Nanobody edits at a strand and loop surface of a DUF2190 family protein

The site on the DUF2190 family protein from an Anaerolineae bacterium posed a problem of mixed chemistry. Its strands carried aliphatic side chains alongside an arginine, and its loops combined glycines with polar, charged and nonpolar residues. A binder had to fit this surface closely enough to repay the cost of displacing water from it.

Target sequence: MSDLNITAASVVPADTSTTIARGTAGGSITAGQVVYADPADNYRIKPAQATDEDEANNVVGIALNGAYSGQPIAYATSGDVTFNSAFTAASLYVLSGENAGGIAPSADLDDSTNTWYGVVLGIATSATNLRLGITKSGAKNP

Starting nanobody (VHH) sequence: EVQLVESGGGVVQPGGSLRLSCVASRISFFEFFVAWYRQTPGNQRDWLATILSADVTAYADSVKGRFTVSRDNAKNTVYLQMNSLRPEDTALYYCRDVLLGYWGQGTLVTVSS

Modelled complex:
Amino acid sequence: MSDLNITAASVVPADTSTTIARGTAGGSITAGQVVYADPADNYRIKPAQATDEDEANNVVGIALNGAYSGQPIAYATSGDVTFNSAFTAASLYVLSGENAGGIAPSADLDDSTNTWYGVVLGIATSATNLRLGITKSGAKNP
Amino acid sequence: EVQLVESGGGVVQPGGSLRLSCVASRISFFEFFVAWYRQTPGNQRDWLATILSADVTAYADSVKGRFTVSRDNAKNTVYLQMNSLRPEDTALYYCRDVLLGYWGQGTLVTVSS
Repeated sequence: MSDLNITAASVVPADTSTTIARGTAGGSITAGQVVYADPADNYRIKPAQATDEDEANNVVGIALNGAYSGQPIAYATSGDVTFNSAFTAASLYVLSGENAGGIAPSADLDDSTNTWYGVVLGIATSATNLRLGITKSGAKNP
Repeated sequence: EVQLVESGGGVVQPGGSLRLSCVASRISFFEFFVAWYRQTPGNQRDWLATILSADVTAYADSVKGRFTVSRDNAKNTVYLQMNSLRPEDTALYYCRDVLLGYWGQGTLVTVSS
């Protein structure tokens, strides 16, 4: 298991250049989770998992606050997000198939035991900072 | 498999400029994420810059403001523009596929008067 351990209280936009979008939560979310907008549920915002093709295809960003279903949610779509010290600088990070909303090192896409749909999240610029560049790199099937 | 070929190295005077190229084969646009590194004899490879897209790049502090990474998707090529070169920039320069970890063979840059 290579999913990053994210401390929700540490998750903030890195500066005023971070692009923030807002929506309505469609489930339980904690700050730092990767989220998607569910077109089948009025585009409500939910934690995404790389094992689900629809979730992976609809990833929109990183949650910036905790929420329960029906509550407002803010999420970063581009720019830099600050976390606890969980990253390796220069490394690439992807949506996890291990846990809903999880962030994993890109090397986990090379794990032959699972079908993960590839979603690149961004580059770590330091141990605490992820520069978002959300890119769906295609399906990875067993 | 991915093949990466660096080119553009050479000898340049201090204060000069060079543009390095990294050409990839057998990579789609969505899989072509490149980082540049350099290495001096007896030392580890040092990360310099990474590009995901035209708008998403990152640089090591040692080269920020002097080096610029860019890409031309039509040519499957990433560039490293190096300006204001100094003797300490003398090194073997490598490109690396960040997603899969493949390395090119390197191109030598010598900054000398």

All structures and all effects on binding described here came from computation, not experiment. Residues were numbered sequentially along each chain, without an antibody numbering scheme.

In the starting design, the binder's first complementarity-determining region (CDR1) placed Phe30 against target Thr135 and Ser137, and Phe33 against target Val120. In CDR2, Thr50 and Ala58 met target Ile123, Leu52 lay on target Leu92, Gly122 and Ile123, and Val56 rested on target Arg131 and Gly133. Binder Thr57 formed a backbone hydrogen bond with that arginine. Framework Trp47 contacted target Ala90, while Val98 and Leu99 in CDR3 both reached target Leu92.

(1) Val56Trp, in CDR2, was predicted to be strongly deleterious relative to the starting design. Valine had rested on target Arg131 and Gly133, whereas the tryptophan variant could not be placed reliably on the target. The indole may have been too large for a space that suited a compact side chain. The starting design remained the running best.

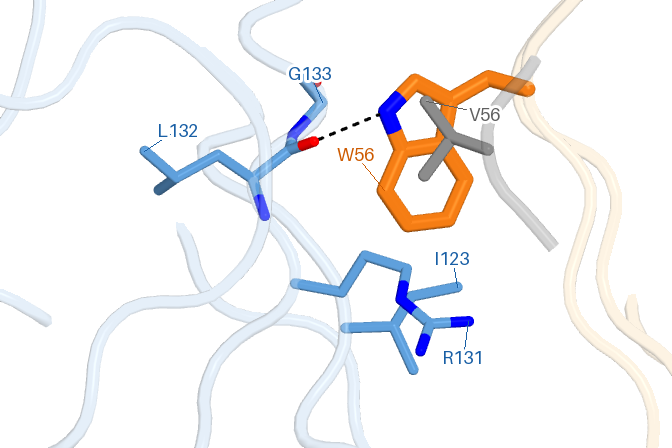
Val56Trp is shown near target Ile123, Arg131, Leu132 and Gly133, with the old side chain in gray, the new one in orange and target residues in blue. Dashes in these pictures mark polar contacts in a single prediction; the description keeps to bonds found in a majority of the models.

(2) Thr50Asp, also in CDR2, had a strongly deleterious predicted effect and was discarded. Threonine had lain against target Ile123, but no dependable binding mode emerged with aspartate. A likely cost was the removal of water from a carboxylate beside a hydrocarbon side chain that could offer it no hydrogen bond.

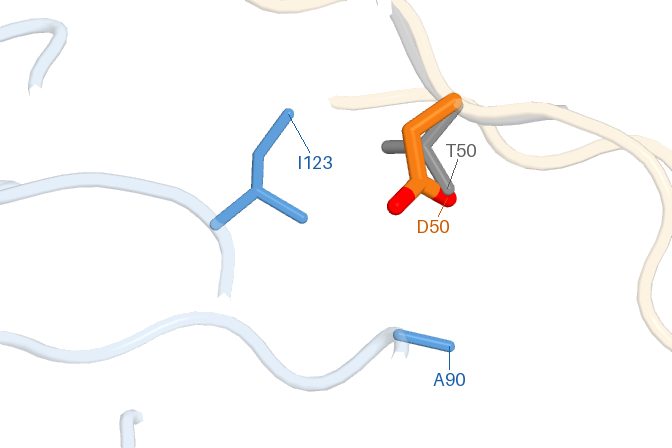
Thr50Asp is overlaid on the earlier pose, with target Ala90 and Ile123.

(3) For Val56Ser, the prediction was strongly deleterious, and valine was retained. The model gave no trustworthy position for the variant, so the fate of the contacts with target Arg131 and Gly133 was unknown. Together with the tryptophan result, this suggested that the position needed moderate nonpolar bulk, which serine lacked and tryptophan exceeded.

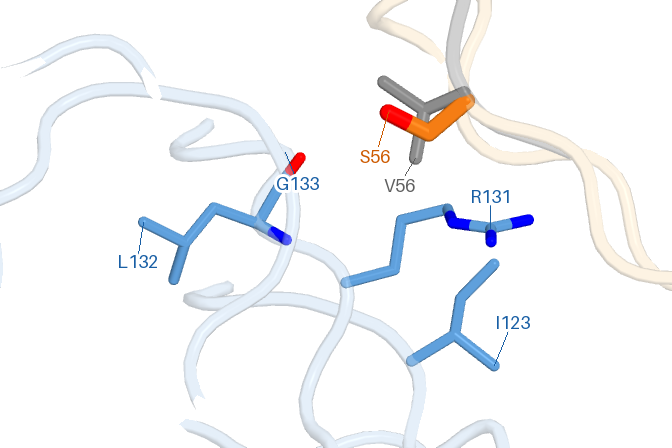
Val56Ser is superimposed on the earlier pose, beside target Ile123, Arg131, Leu132 and Gly133.

(4) The CDR2 edit Ser53Pro was predicted to be beneficial and entered the running best. Serine had made no lasting contact, whereas proline settled against target Thr135. The binder also shifted: its Phe33 gained target Leu92, while Phe30 lost target Ser137, Leu52 lost target Leu92 and Val56 lost target Gly133. The proline ring may have supplied a nonpolar surface for the threonine and stiffened the loop, although neither effect could be separated from the shift.

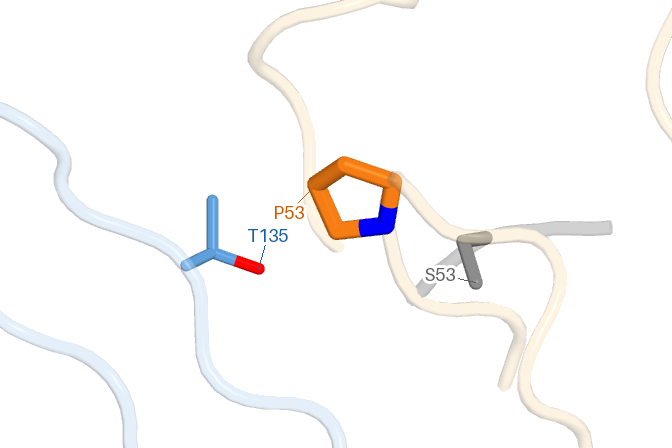
Ser53Pro is shown with target Thr135.

(5) Val34Met in CDR1 and Ala54Thr in CDR2 were together predicted to be beneficial, and both were carried forward. Neither valine nor methionine at position 34 engaged the target steadily. Alanine at position 54 had also lacked a stable contact, and threonine only grazed target Gly133, Ile134 and Thr135. These faint contacts did not clearly explain the gain, and neither edit could be credited alone.

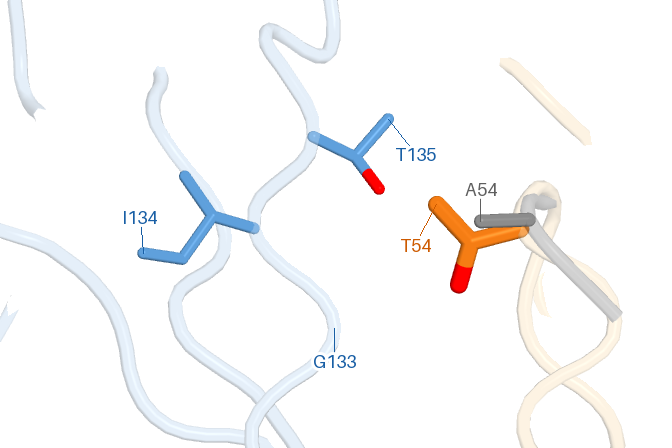
Ala54Thr appears beside target Gly133, Ile134 and Thr135.

(6) A strongly deleterious effect was predicted for Phe33Pro in CDR1, leaving the running best unchanged. The phenyl ring had spanned target Leu92, Val120 and Thr135, but proline reached only Leu92. A new contact between binder Leu52 and target Gly122 did not compensate. The loss of broad nonpolar coverage was a plausible cause.

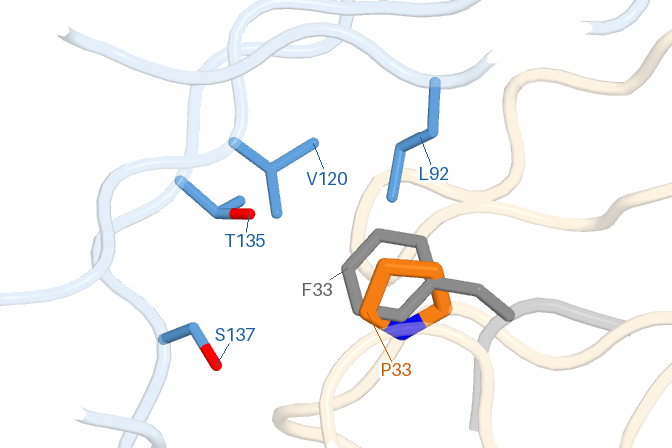
Phe33Pro is drawn with target Leu92, Val120, Thr135 and Ser137.

(7) Phe33Thr was likewise predicted to be strongly deleterious and was not kept. Like proline, threonine held target Leu92 but gave up Val120 and Thr135. Because threonine does not constrain the backbone as proline does, the shared outcome pointed to the missing aromatic ring as the likely common cause.

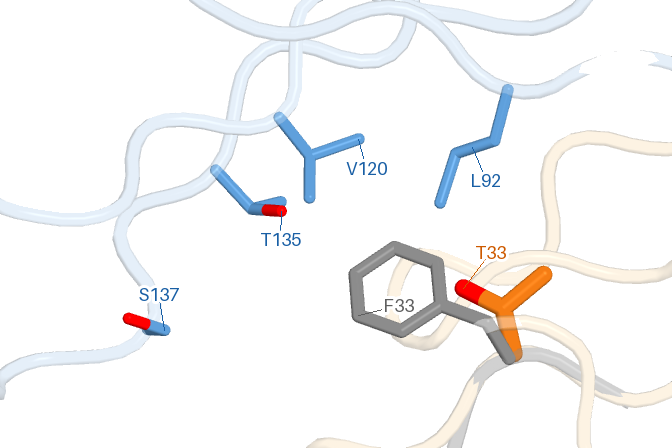
Phe33Thr is shown among target Leu92, Val120, Thr135 and Ser137.

(8) The variant combining Leu52Trp and Thr54His in CDR2 was predicted to be strongly deleterious, and both edits were dropped. In the running best, binder Leu52 had lightly brushed target Leu92, Gly122, Ile123 and Gly133, while Thr54 had just reached target Gly133, Ile134 and Thr135. The variant yielded no reliable complex. The larger rings may have crowded a region of close approach, but their separate effects were unresolved.

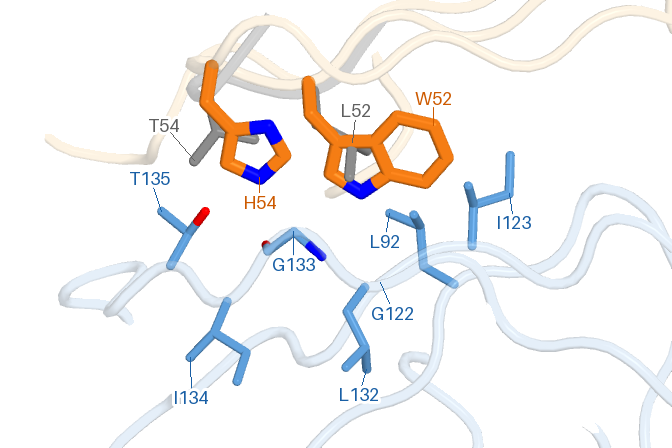
Leu52Trp and Thr54His are overlaid on the earlier pose, with target residues including Leu92, Gly122, Ile123, Gly133 and Thr135.

(9) Thr50Arg carried a strongly deleterious prediction, so threonine stayed. Its contact with target Ile123 could not be compared with any made by arginine, because the variant's placement was uncertain. Both a negative and a positive residue had now fared poorly here, consistent with a preference for a small, uncharged side chain beside the isoleucine. Repulsion from nearby target Arg131 may have added to the penalty.

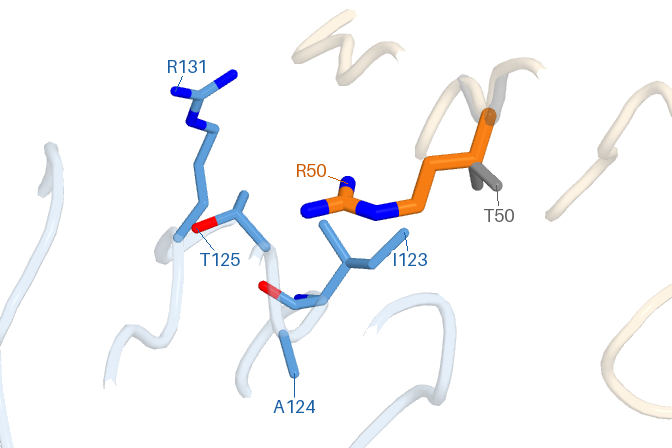
Thr50Arg is superimposed on the earlier pose, near target Ile123, Ala124, Thr125 and Arg131.

(10) Thr57His, in CDR2, was predicted to be deleterious and was set aside. Both residues made the backbone hydrogen bond with target Arg131, so the contacts did not account for the decline. Threonine, being beta-branched, may have better supported the local backbone conformation.

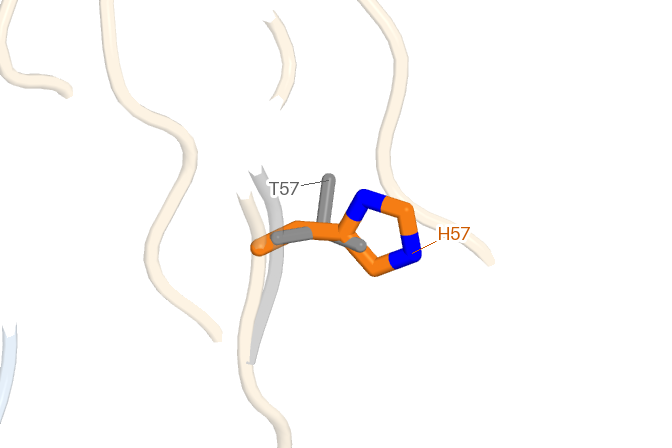
Thr57His is shown alone, with no target residue near enough to be drawn.

(11) The CDR1 edit Phe29Trp had a beneficial predicted effect, and the variant became the running best. Phenylalanine had made no persistent contact. Tryptophan lay against target Leu109 in a helix and against the target loop residues Gly118, Ala139, Lys140, Asn141 and Pro142. Neighboring binder Phe30 also gained contacts with target Gly118, Val120 and Thr135. The larger indole, which pairs a broad nonpolar face with a polar NH group, probably suited this mixed patch and helped seat the adjacent ring.

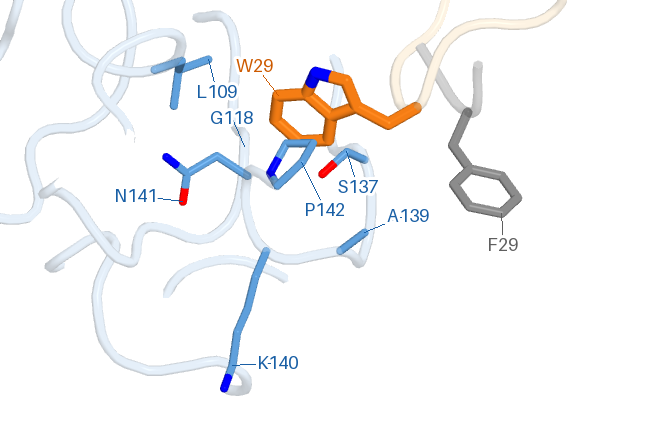
Phe29Trp appears with target Leu109, Gly118, Ser137, Ala139, Lys140, Asn141 and Pro142.

(12) With Leu52Arg, the predicted effect was strongly deleterious, and the running best stood. Leucine had by then come to rest on target Gly133, whereas the arginine variant found no convincing orientation. Glycine allows a partner to approach the backbone closely, and a long, charged side chain may have lacked both room and solvation there.

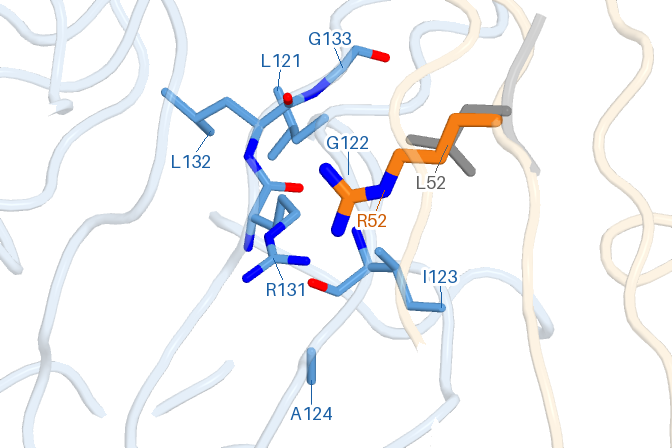
Leu52Arg is overlaid on the earlier pose, among target residues including Gly122, Ile123, Arg131 and Gly133.

(13) Pro53Leu in CDR2 and Leu99Lys in CDR3 were jointly predicted to be strongly deleterious, and neither was adopted. Leucine at position 53 preserved the contact with target Thr135. Lysine at position 99 lost the packing on target Leu92 and only skimmed target Asp110. Elsewhere, binder Leu52 gained target Gly122, but binder Trp29 lost target Gly118, Ala139 and Lys140. A glancing approach to an acidic residue probably did not replace the lost packing, although removal of the proline could also have unsettled the interface.

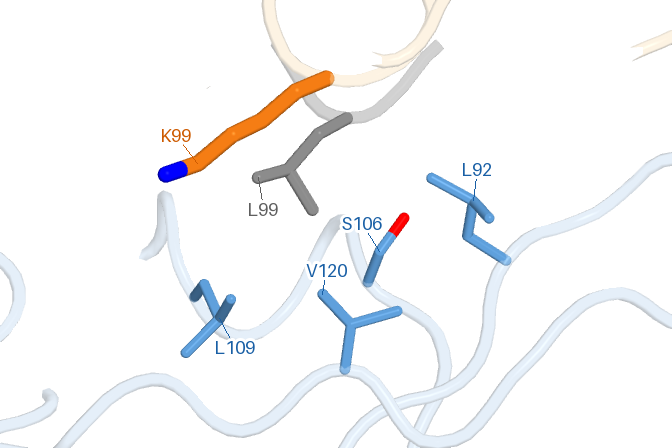
Leu99Lys is drawn with target Leu92, Ser106, Leu109 and Val120.

(14) Pairing Phe33Glu with Leu52Gly was predicted to be strongly deleterious, and the variant was discarded. Binder Phe33 had covered target Leu92, Val120 and Thr135, and binder Leu52 had covered target Gly133. No credible arrangement was obtained after the edits. A carboxylate facing a largely nonpolar patch and a gap left by glycine were both plausible causes, but the variant isolated neither.

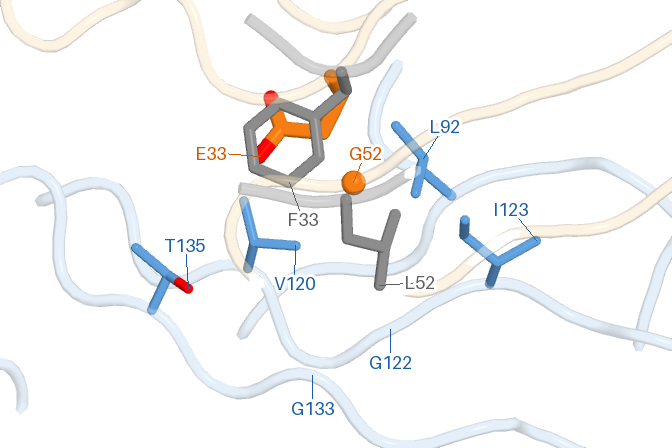
Phe33Glu and Leu52Gly are shown with target Leu92, Val120, Gly122, Ile123, Gly133 and Thr135.

(15) Trp29Ser and Val56Ile together gave a strongly deleterious prediction and were not carried forward. Serine kept none of the tryptophan's contacts, and binder Phe30 lost target Gly118, Val120 and Thr135. Isoleucine at position 56 still met target Arg131, as valine had. The reversal of the contacts gained with Phe29Trp made position 29 the likelier source of the penalty, though a contribution from Val56Ile could not be excluded.

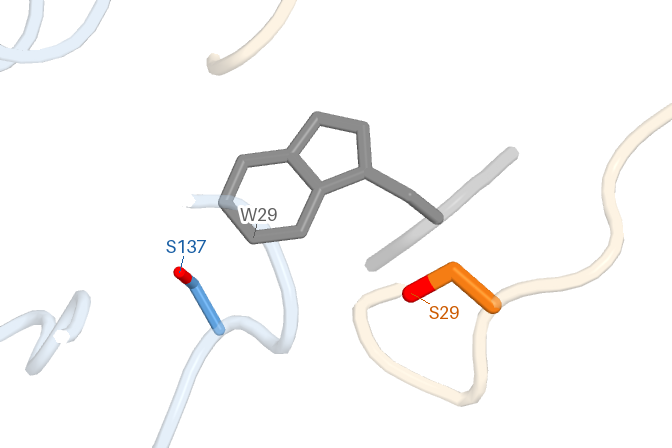
Trp29Ser is shown near target Ser137, with the previous binder superimposed on the new pose.

The best design overall was variant 11, which carried Phe29Trp, Val34Met, Ser53Pro and Ala54Thr. It was predicted to bind far better than the starting design, and its interface was modelled with confidence.

Final sequence: EVQLVESGGGVVQPGGSLRLSCVASRISWFEFFMAWYRQTPGNQRDWLATILPTDVTAYADSVKGRFTVSRDNAKNTVYLQMNSLRPEDTALYYCRDVLLGYWGQGTLVTVSS

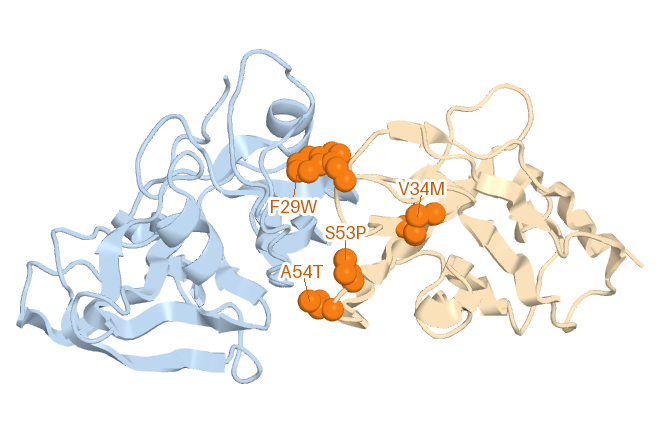
The whole final complex is shown with the target in pale blue, the binder in pale orange and the side chains that differ from the start as orange spheres.

Taken together, the predictions favored a binder with broad aromatic side chains in CDR1 and compact, uncharged ones at the CDR2 contacts. In CDR1, Trp29 reached target Leu109, Gly118 and the loop from Ala139 to Pro142. Binder Phe30 covered target Gly118, Val120 and Thr135 to Ser137, and binder Phe33 bridged target Leu92, Val120 and Thr135.

In CDR2, the favored residues were a small Thr50 against target Ile123, aliphatic Leu52 against target Gly133, Pro53 against target Thr135 and medium-sized Val56 against target Arg131. Binder Thr57 was preferred to histidine, although both kept the backbone hydrogen bond to that arginine. Binder Met34 and Thr54 were supported only as a pair. The binder's remaining contacts were nonpolar and were never tested individually: Trp47 on target Ala90, Ala58 on target Ile123, and Val98 and Leu99 on target Leu92.

The predictions disfavored charge at binder position 50, arginine at 52, small replacements for the ring at 33, and either a bulky or a small polar residue at 56. On the weaker evidence of paired edits, they also disfavored serine at 29, glutamate at 33 with glycine at 52, large rings at 52 and 54, and leucine at 53 with lysine at 99.